The binder covers a surface of a Myxococcota glutathione S-transferase that is formed by several helices and loops. One part is rich in arginine and lysine, while the other presents aromatic rings, a proline and a methionine. The binder is a 112-residue nanobody, and numbering is sequential along each chain. All structures and effects described here are computed, not measured, and real binding may differ.

Target sequence: MSVTFYYTPQSSAGRIRVSLAELDIPHEVVRIDLRAGDQKKPDFLALNPNGKVPTVVIDGTPVFESVAIQIALGERYGVQKGLWPAPGSPEQLTALTWLAWGQVTLTGTLFRYMGNTSEYFPKEMHNEKQAEQALTEMRDLLRILDSRLDGRPYLTGERCTLVDLDLATMLGWGLMAAKIDIAELKNLQGWLGRIAERPAVKAAMAET

Starting design: EVQLVESGGGLVQAGGSLRLSCVASGIYLSDGLNAWYRQPPGNERDWVATIFEDFTFYADSVKGRFTVSRDNAKNTLYLQMNSLEPEDTATYYCWDREADIWGQGTLVTVSS

Predicted structure:
Amino acid sequence: MSVTFYYTPQSSAGRIRVSLAELDIPHEVVRIDLRAGDQKKPDFLALNPNGKVPTVVIDGTPVFESVAIQIALGERYGVQKGLWPAPGSPEQLTALTWLAWGQVTLTGTLFRYMGNTSEYFPKEMHNEKQAEQALTEMRDLLRILDSRLDGRPYLTGERCTLVDLDLATMLGWGLMAAKIDIAELKNLQGWLGRIAERPAVKAAMAET
Amino acid sequence: EVQLVESGGGLVQAGGSLRLSCVASGIYLSDGLNAWYRQPPGNERDWVATIFEDFTFYADSVKGRFTVSRDNAKNTLYLQMNSLEPEDTATYYCWDREADIWGQGTLVTVSS
Repeated sequence: MSVTFYYTPQSSAGRIRVSLAELDIPHEVVRIDLRAGDQKKPDFLALNPNGKVPTVVIDGTPVFESVAIQIALGERYGVQKGLWPAPGSPEQLTALTWLAWGQVTLTGTLFRYMGNTSEYFPKEMHNEKQAEQALTEMRDLLRILDSRLDGRPYLTGERCTLVDLDLATMLGWGLMAAKIDIAELKNLQGWLGRIAERPAVKAAMAET
Repeated sequence: EVQLVESGGGLVQAGGSLRLSCVASGIYLSDGLNAWYRQPPGNERDWVATIFEDFTFYADSVKGRFTVSRDNAKNTLYLQMNSLEPEDTATYYCWDREADIWGQGTLVTVSS
């Protein structure tokens, strides 16, 4: 078994770092210097023709796109560790749904809000009307997530999966960077707290 | 040495189109944060558009008329400007957030 993780510090690839830490599987880490153009080298483009991180190689087979990587890791290594639902279970369909929801539905709105409010983006770009629209949409999405967690400690039910780890890692960073108040969303707060207190999550976040 | 060099400016009639280019050397733009600004004659520099990863953002004054894009293979940032108006007359600058560098600018003049 071999796993090689191609990574850039302080990038969205950090979600895969958390998953690898929770799975506690042997792996190599290869740093990609985006500013030096490492992602454009023929050897890397042979693994990911888009020239992007994260990229993972599992037993010689490259996998790219965060969603695909999480599914591959979950199915190969997560089931026996209780971090991915069993094949053919209803919970597996739920895991796929919420994983895709995080990437397809949530991320775009989060970045639109951050673009209009966060100090990472130019202040001249900040637009109060656009920020209010994005915040309204963001709050609706967060309520959907909070409601999903009502009576469920995790997105698929009683067990934490790579889907929880992926979404909570991205969302925890995004909410802090965008300073979104979630005080009224008690299920969401509890879920973020449960995940943040996991030893492997703490260790992975400290290493960046 | 890290540089950004804009090109593609010129004189154009109102309603016309131009495509500006910003070629980077010494760094790769990749999925980083890059922006276009413009400075109208005798005025302050205004933000025009930003690209970060695959997300784009536009000033209200140019939304629907301008498109920012990035060609990673050519290490080039683009600004496609359509339906140009005299109020778009300015020197246009590209900017890279991580290196905090600006290009020298390219002048766009839109005549009535």

At the start, the binder's CDR1 lies against target residues R35 to K40, and CDR3 meets target R35, Y120 and P122. CDR2 covers the area around target F111 and F121, with the framework reaching target E124 and M125. Each variant is built on the working design, the best sequence up to that point.

Following A99→W, the binder is predicted to bind about as tightly as the starting design. This CDR3 alanine only grazes target R35, whereas tryptophan rests against it. Binder D31 gains contact with target K52, but binder Y28 and S30 lose hydrogen bonds to target R35 and Q39, which may cancel the added packing. The swap is not kept.

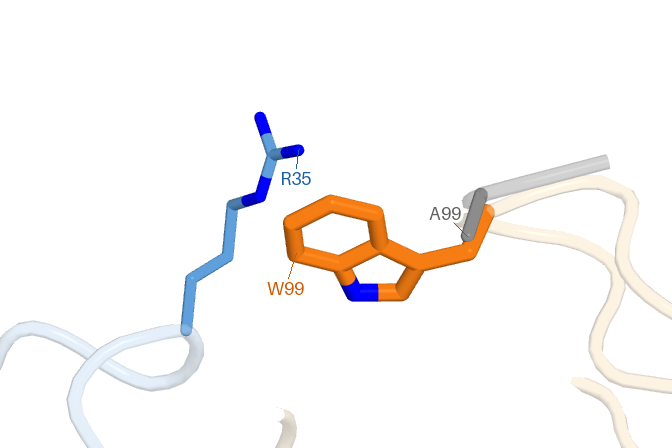
A99→W beside target R35, with the old side chain in gray, the new one in orange and target residues in blue. These views use one predicted model apiece and draw its polar contacts as dashes; the discussion ignores those that don't recur across predictions.

After A99→D, the binder is expected to hold the target more tightly than the starting design does. Aspartate turns the marginal contact into a salt bridge with target R35, which already pairs with binder D96. Since tryptophan brings no gain here, charge appears more useful than bulk. D99 enters the working design.

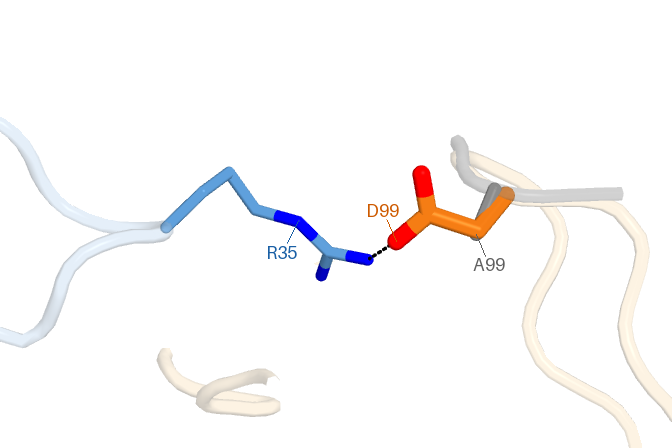
A99→D beside target R35.

In the R97→Q variant, modelled binding is about as strong as in the working design. Glutamine preserves this CDR3 position's hydrogen bond to the backbone of target Y120, although both it and binder L33 cease to pack against that tyrosine. That packing seems dispensable while the hydrogen bond persists. R97 stays.

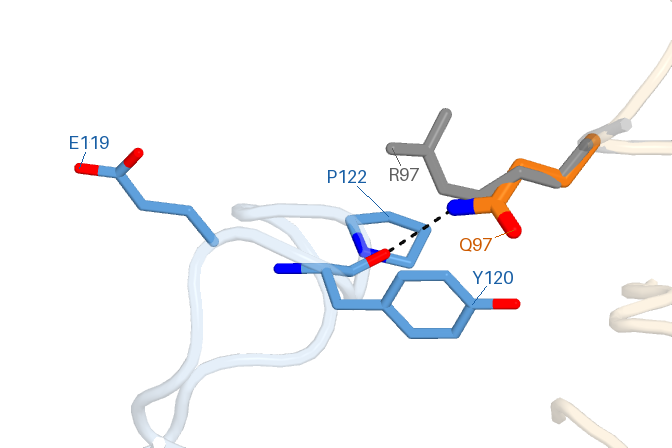
R97→Q with target E119, Y120 and P122.

The predicted effect of F57→W on affinity is beneficial. Both rings at this CDR2 position lie against target F111, G115, F121 and M125. The partners are unchanged and so do not explain the gain, though the larger indole may cover this hydrophobic patch more fully. W57 is carried forward.

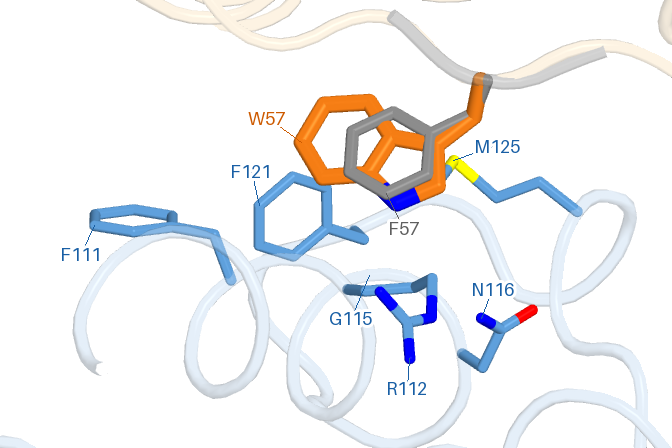
F57→W among target F111, R112, G115, N116, F121 and M125.

According to the structural model, D31→W decreases binding. Tryptophan touches target K52 as the CDR1 aspartate does, but removes a negative charge beside the lysine. Nearby, binder I27 loses its packing against target R35, Y28 loses a hydrogen bond to that arginine, and S30 loses its bond to target Q39. The large ring may unsettle the loop, and D31 is retained.

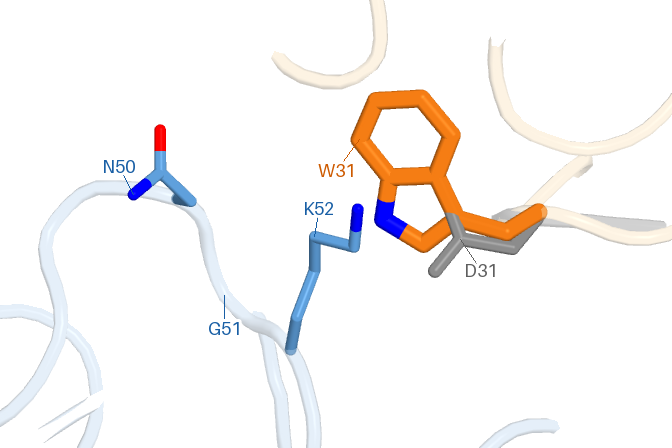
D31→W near target N50, G51 and K52.

Computed binding strength for the T50→S variant seems level with the working design. Serine lacks threonine's methyl group but still contacts target M125 from CDR2, while binder L33 loses contact with target P122. The methyl apparently contributes little, and T50 remains.

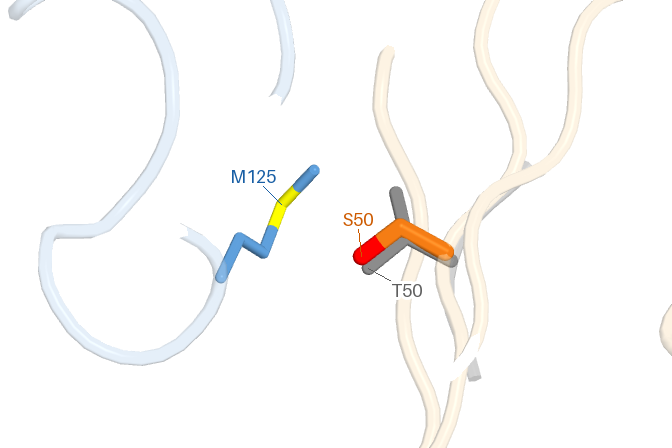
T50→S next to target M125.

Following Y28→D and D99→F together, the binder is predicted to bind less tightly than the working design. In CDR1, tyrosine makes backbone hydrogen bonds with target R35 and lies across R35, A36, G37 and K40. Aspartate trades these for a hydrogen bond to target Q39 and a salt bridge with K40. Phenylalanine at 99 packs against target R35, but the salt bridges from binder positions 99 and 96 both disappear. New hydrogen bonds from framework N72 and N75 evidently do not compensate. A poorer grip on the arginine is a plausible cause, though the swaps cannot be judged separately. Neither is kept.

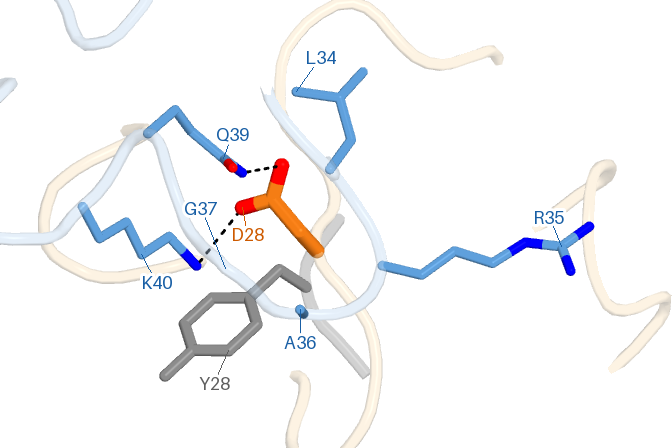
Y28→D with target L34, R35, A36, G37, Q39 and K40.

After D31→Q and R97→F, the modelled binder holds the target more loosely than the working design does. Glutamine gives up the charge beside target K52 but keeps the contact, adding packing against target L34 and a hydrogen bond to the V53 backbone. Phenylalanine cannot make arginine's hydrogen bond to target Y120 and touches P122 instead. Binder L33 and F52 also lose contact with that tyrosine, and S30 no longer hydrogen-bonds to target Q39. Either swap could be responsible, and both are dropped.

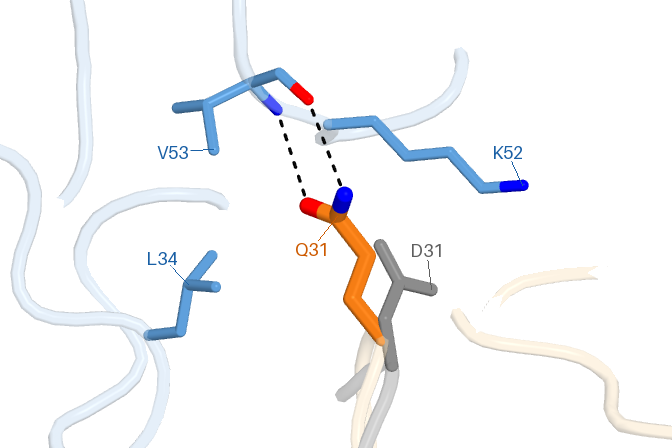
D31→Q with target L34, K52 and V53.

In the L29→K variant, predicted binding is weaker than in the working design. This CDR1 position has little direct contact, as leucine brushes target R35 and lysine brushes L34. However, binder Y28 loses a hydrogen bond to target R35 and its contact with G37, and binder D31 parts from target K52. Leucine may therefore support the loop's shape, and it stays.

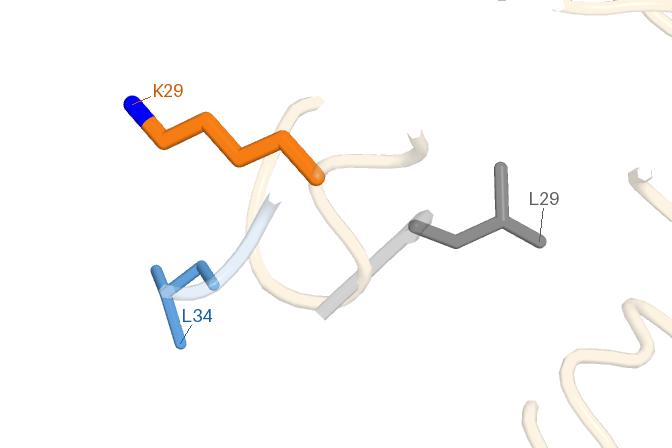
L29→K near target L34, with the old binder superimposed on the new pose.

The expected effect of D31→Y on affinity is detrimental. Tyrosine maintains contact with target K52 and also reaches L34, but binder S30 loses its hydrogen bond to target Q39 and binder E98 its packing against target R35. As with tryptophan, a neutral ring seems a poor substitute for an acid beside the lysine. The swap is discarded.

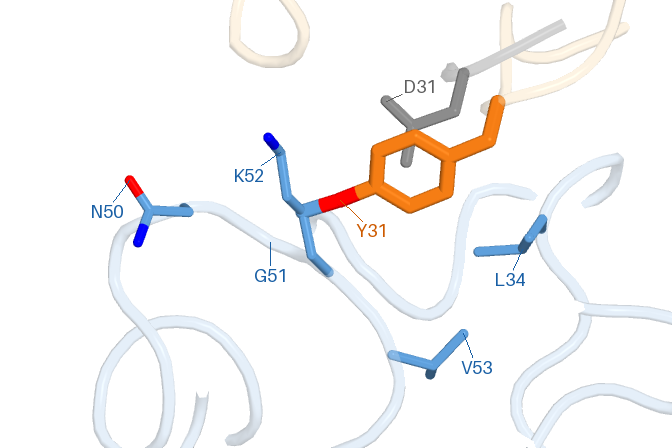
D31→Y among target L34, N50, G51, K52 and V53.

According to the model, R97→H leaves binding essentially unaffected. Histidine reproduces both the packing against target Y120 and the hydrogen bond to its backbone. Framework Y37 and Y58 gain contacts with target E124 and Q130, without evident benefit. Together with the glutamine result, this suggests that several hydrogen-bond donors can serve here. The working design keeps R97.

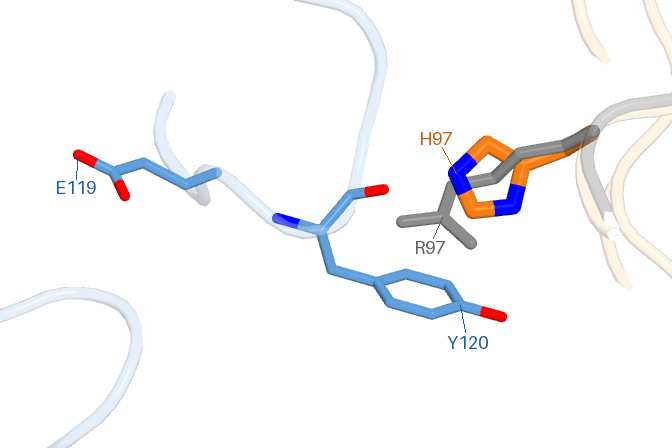
R97→H beside target E119 and Y120.

Computed binding strength for the variant combining F55→W and D96→G seems lower than for the working design. In CDR2, tryptophan meets target T107, G108 and F111, just as phenylalanine does. In CDR3, glycine removes a salt bridge with target R35 and makes no lasting contact. Binder Y28 also loses its hydrogen bonds to that arginine, and D60 its bond to target N127. The pair is not adopted.

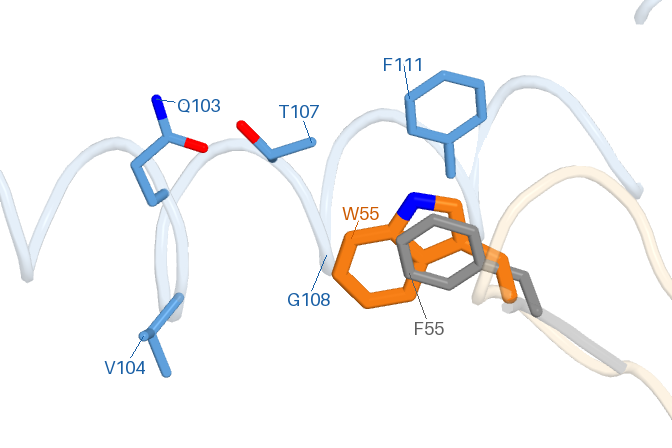
F55→W with target Q103, V104, T107, G108 and F111.

Following F55→W alone, the binder is predicted to bind about as tightly as the working design. Either ring covers target T107, G108 and F111, and F55 is retained. Because this swap is neutral by itself, the preceding loss probably stems from D96→G and the contacts it costs around target R35.

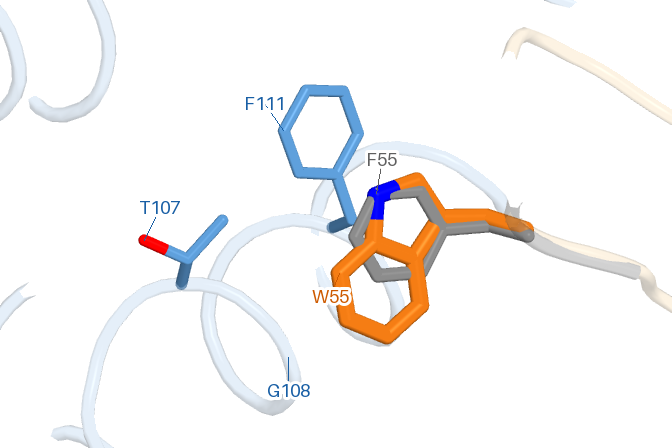
F55→W against target T107, G108 and F111.

After S30→D and D31→E, the binder is expected to hold the target more tightly than the working design does. In CDR1, D30 keeps serine's hydrogen bond to target Q39, packs against it and adds a salt bridge with target K40. E31, one methylene longer than aspartate, forms a salt bridge with target K52 and reaches L34. Pairing both lysines with acids plausibly explains the gain, although neither swap is tested alone. Both are carried forward.

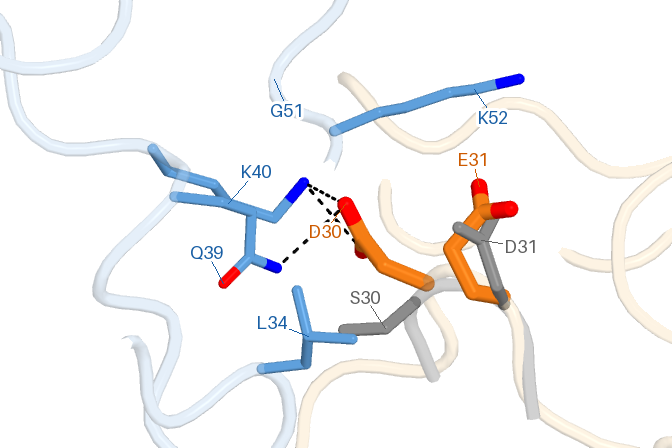
S30→D and D31→E with target L34, Q39, K40, G51 and K52.

In the G32→F variant, modelled binding is about as strong as in the working design. The CDR1 glycine has no persistent contact, whereas phenylalanine lies against target L34 and R35. Framework Y37 meanwhile loses its hydrogen bond to target E124, possibly offsetting the new packing. G32 stays.

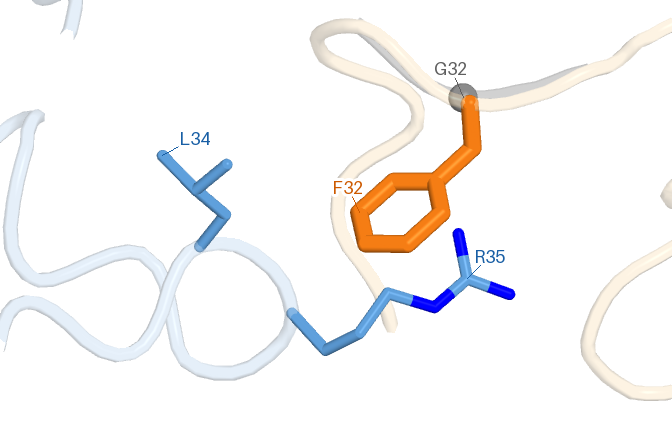
G32→F beside target L34 and R35.

The best design overall carries S30→D, D31→E, F57→W and A99→D. It is predicted to bind far better than the starting design, with moderate confidence in the modelled interface.

Final design: EVQLVESGGGLVQAGGSLRLSCVASGIYLDEGLNAWYRQPPGNERDWVATIFEDFTWYADSVKGRFTVSRDNAKNTLYLQMNSLEPEDTATYYCWDREDDIWGQGTLVTVSS

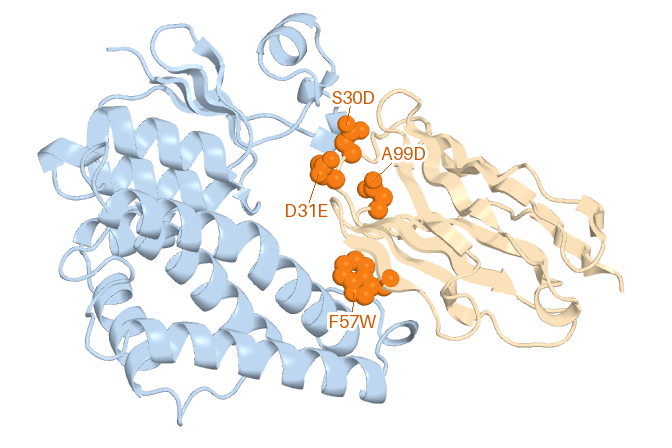
The final complex, with the target in pale blue, the binder in pale orange and side chains that differ from the start as orange spheres.

The predictions favor a binder that meets this target's basic residues with acids: D96 and D99 for target R35, D30 for target K40, and E31 alongside the unchanged D54 for target K52. They also favor keeping binder Y28 across the target's R35 to K40 stretch, with L29 beside it. The hydrophobic patch around target F111 and F121 suits aromatic side chains, with tryptophan preferred at binder position 57 and either phenylalanine or tryptophan at 55. Binder position 97 accepts arginine, glutamine or histidine, each bonding to the target Y120 backbone. The changes to avoid appear to be large rings at binder position 31, lysine at 29, and removal of the acids around target R35, where extra aromatic packing brings no predicted gain.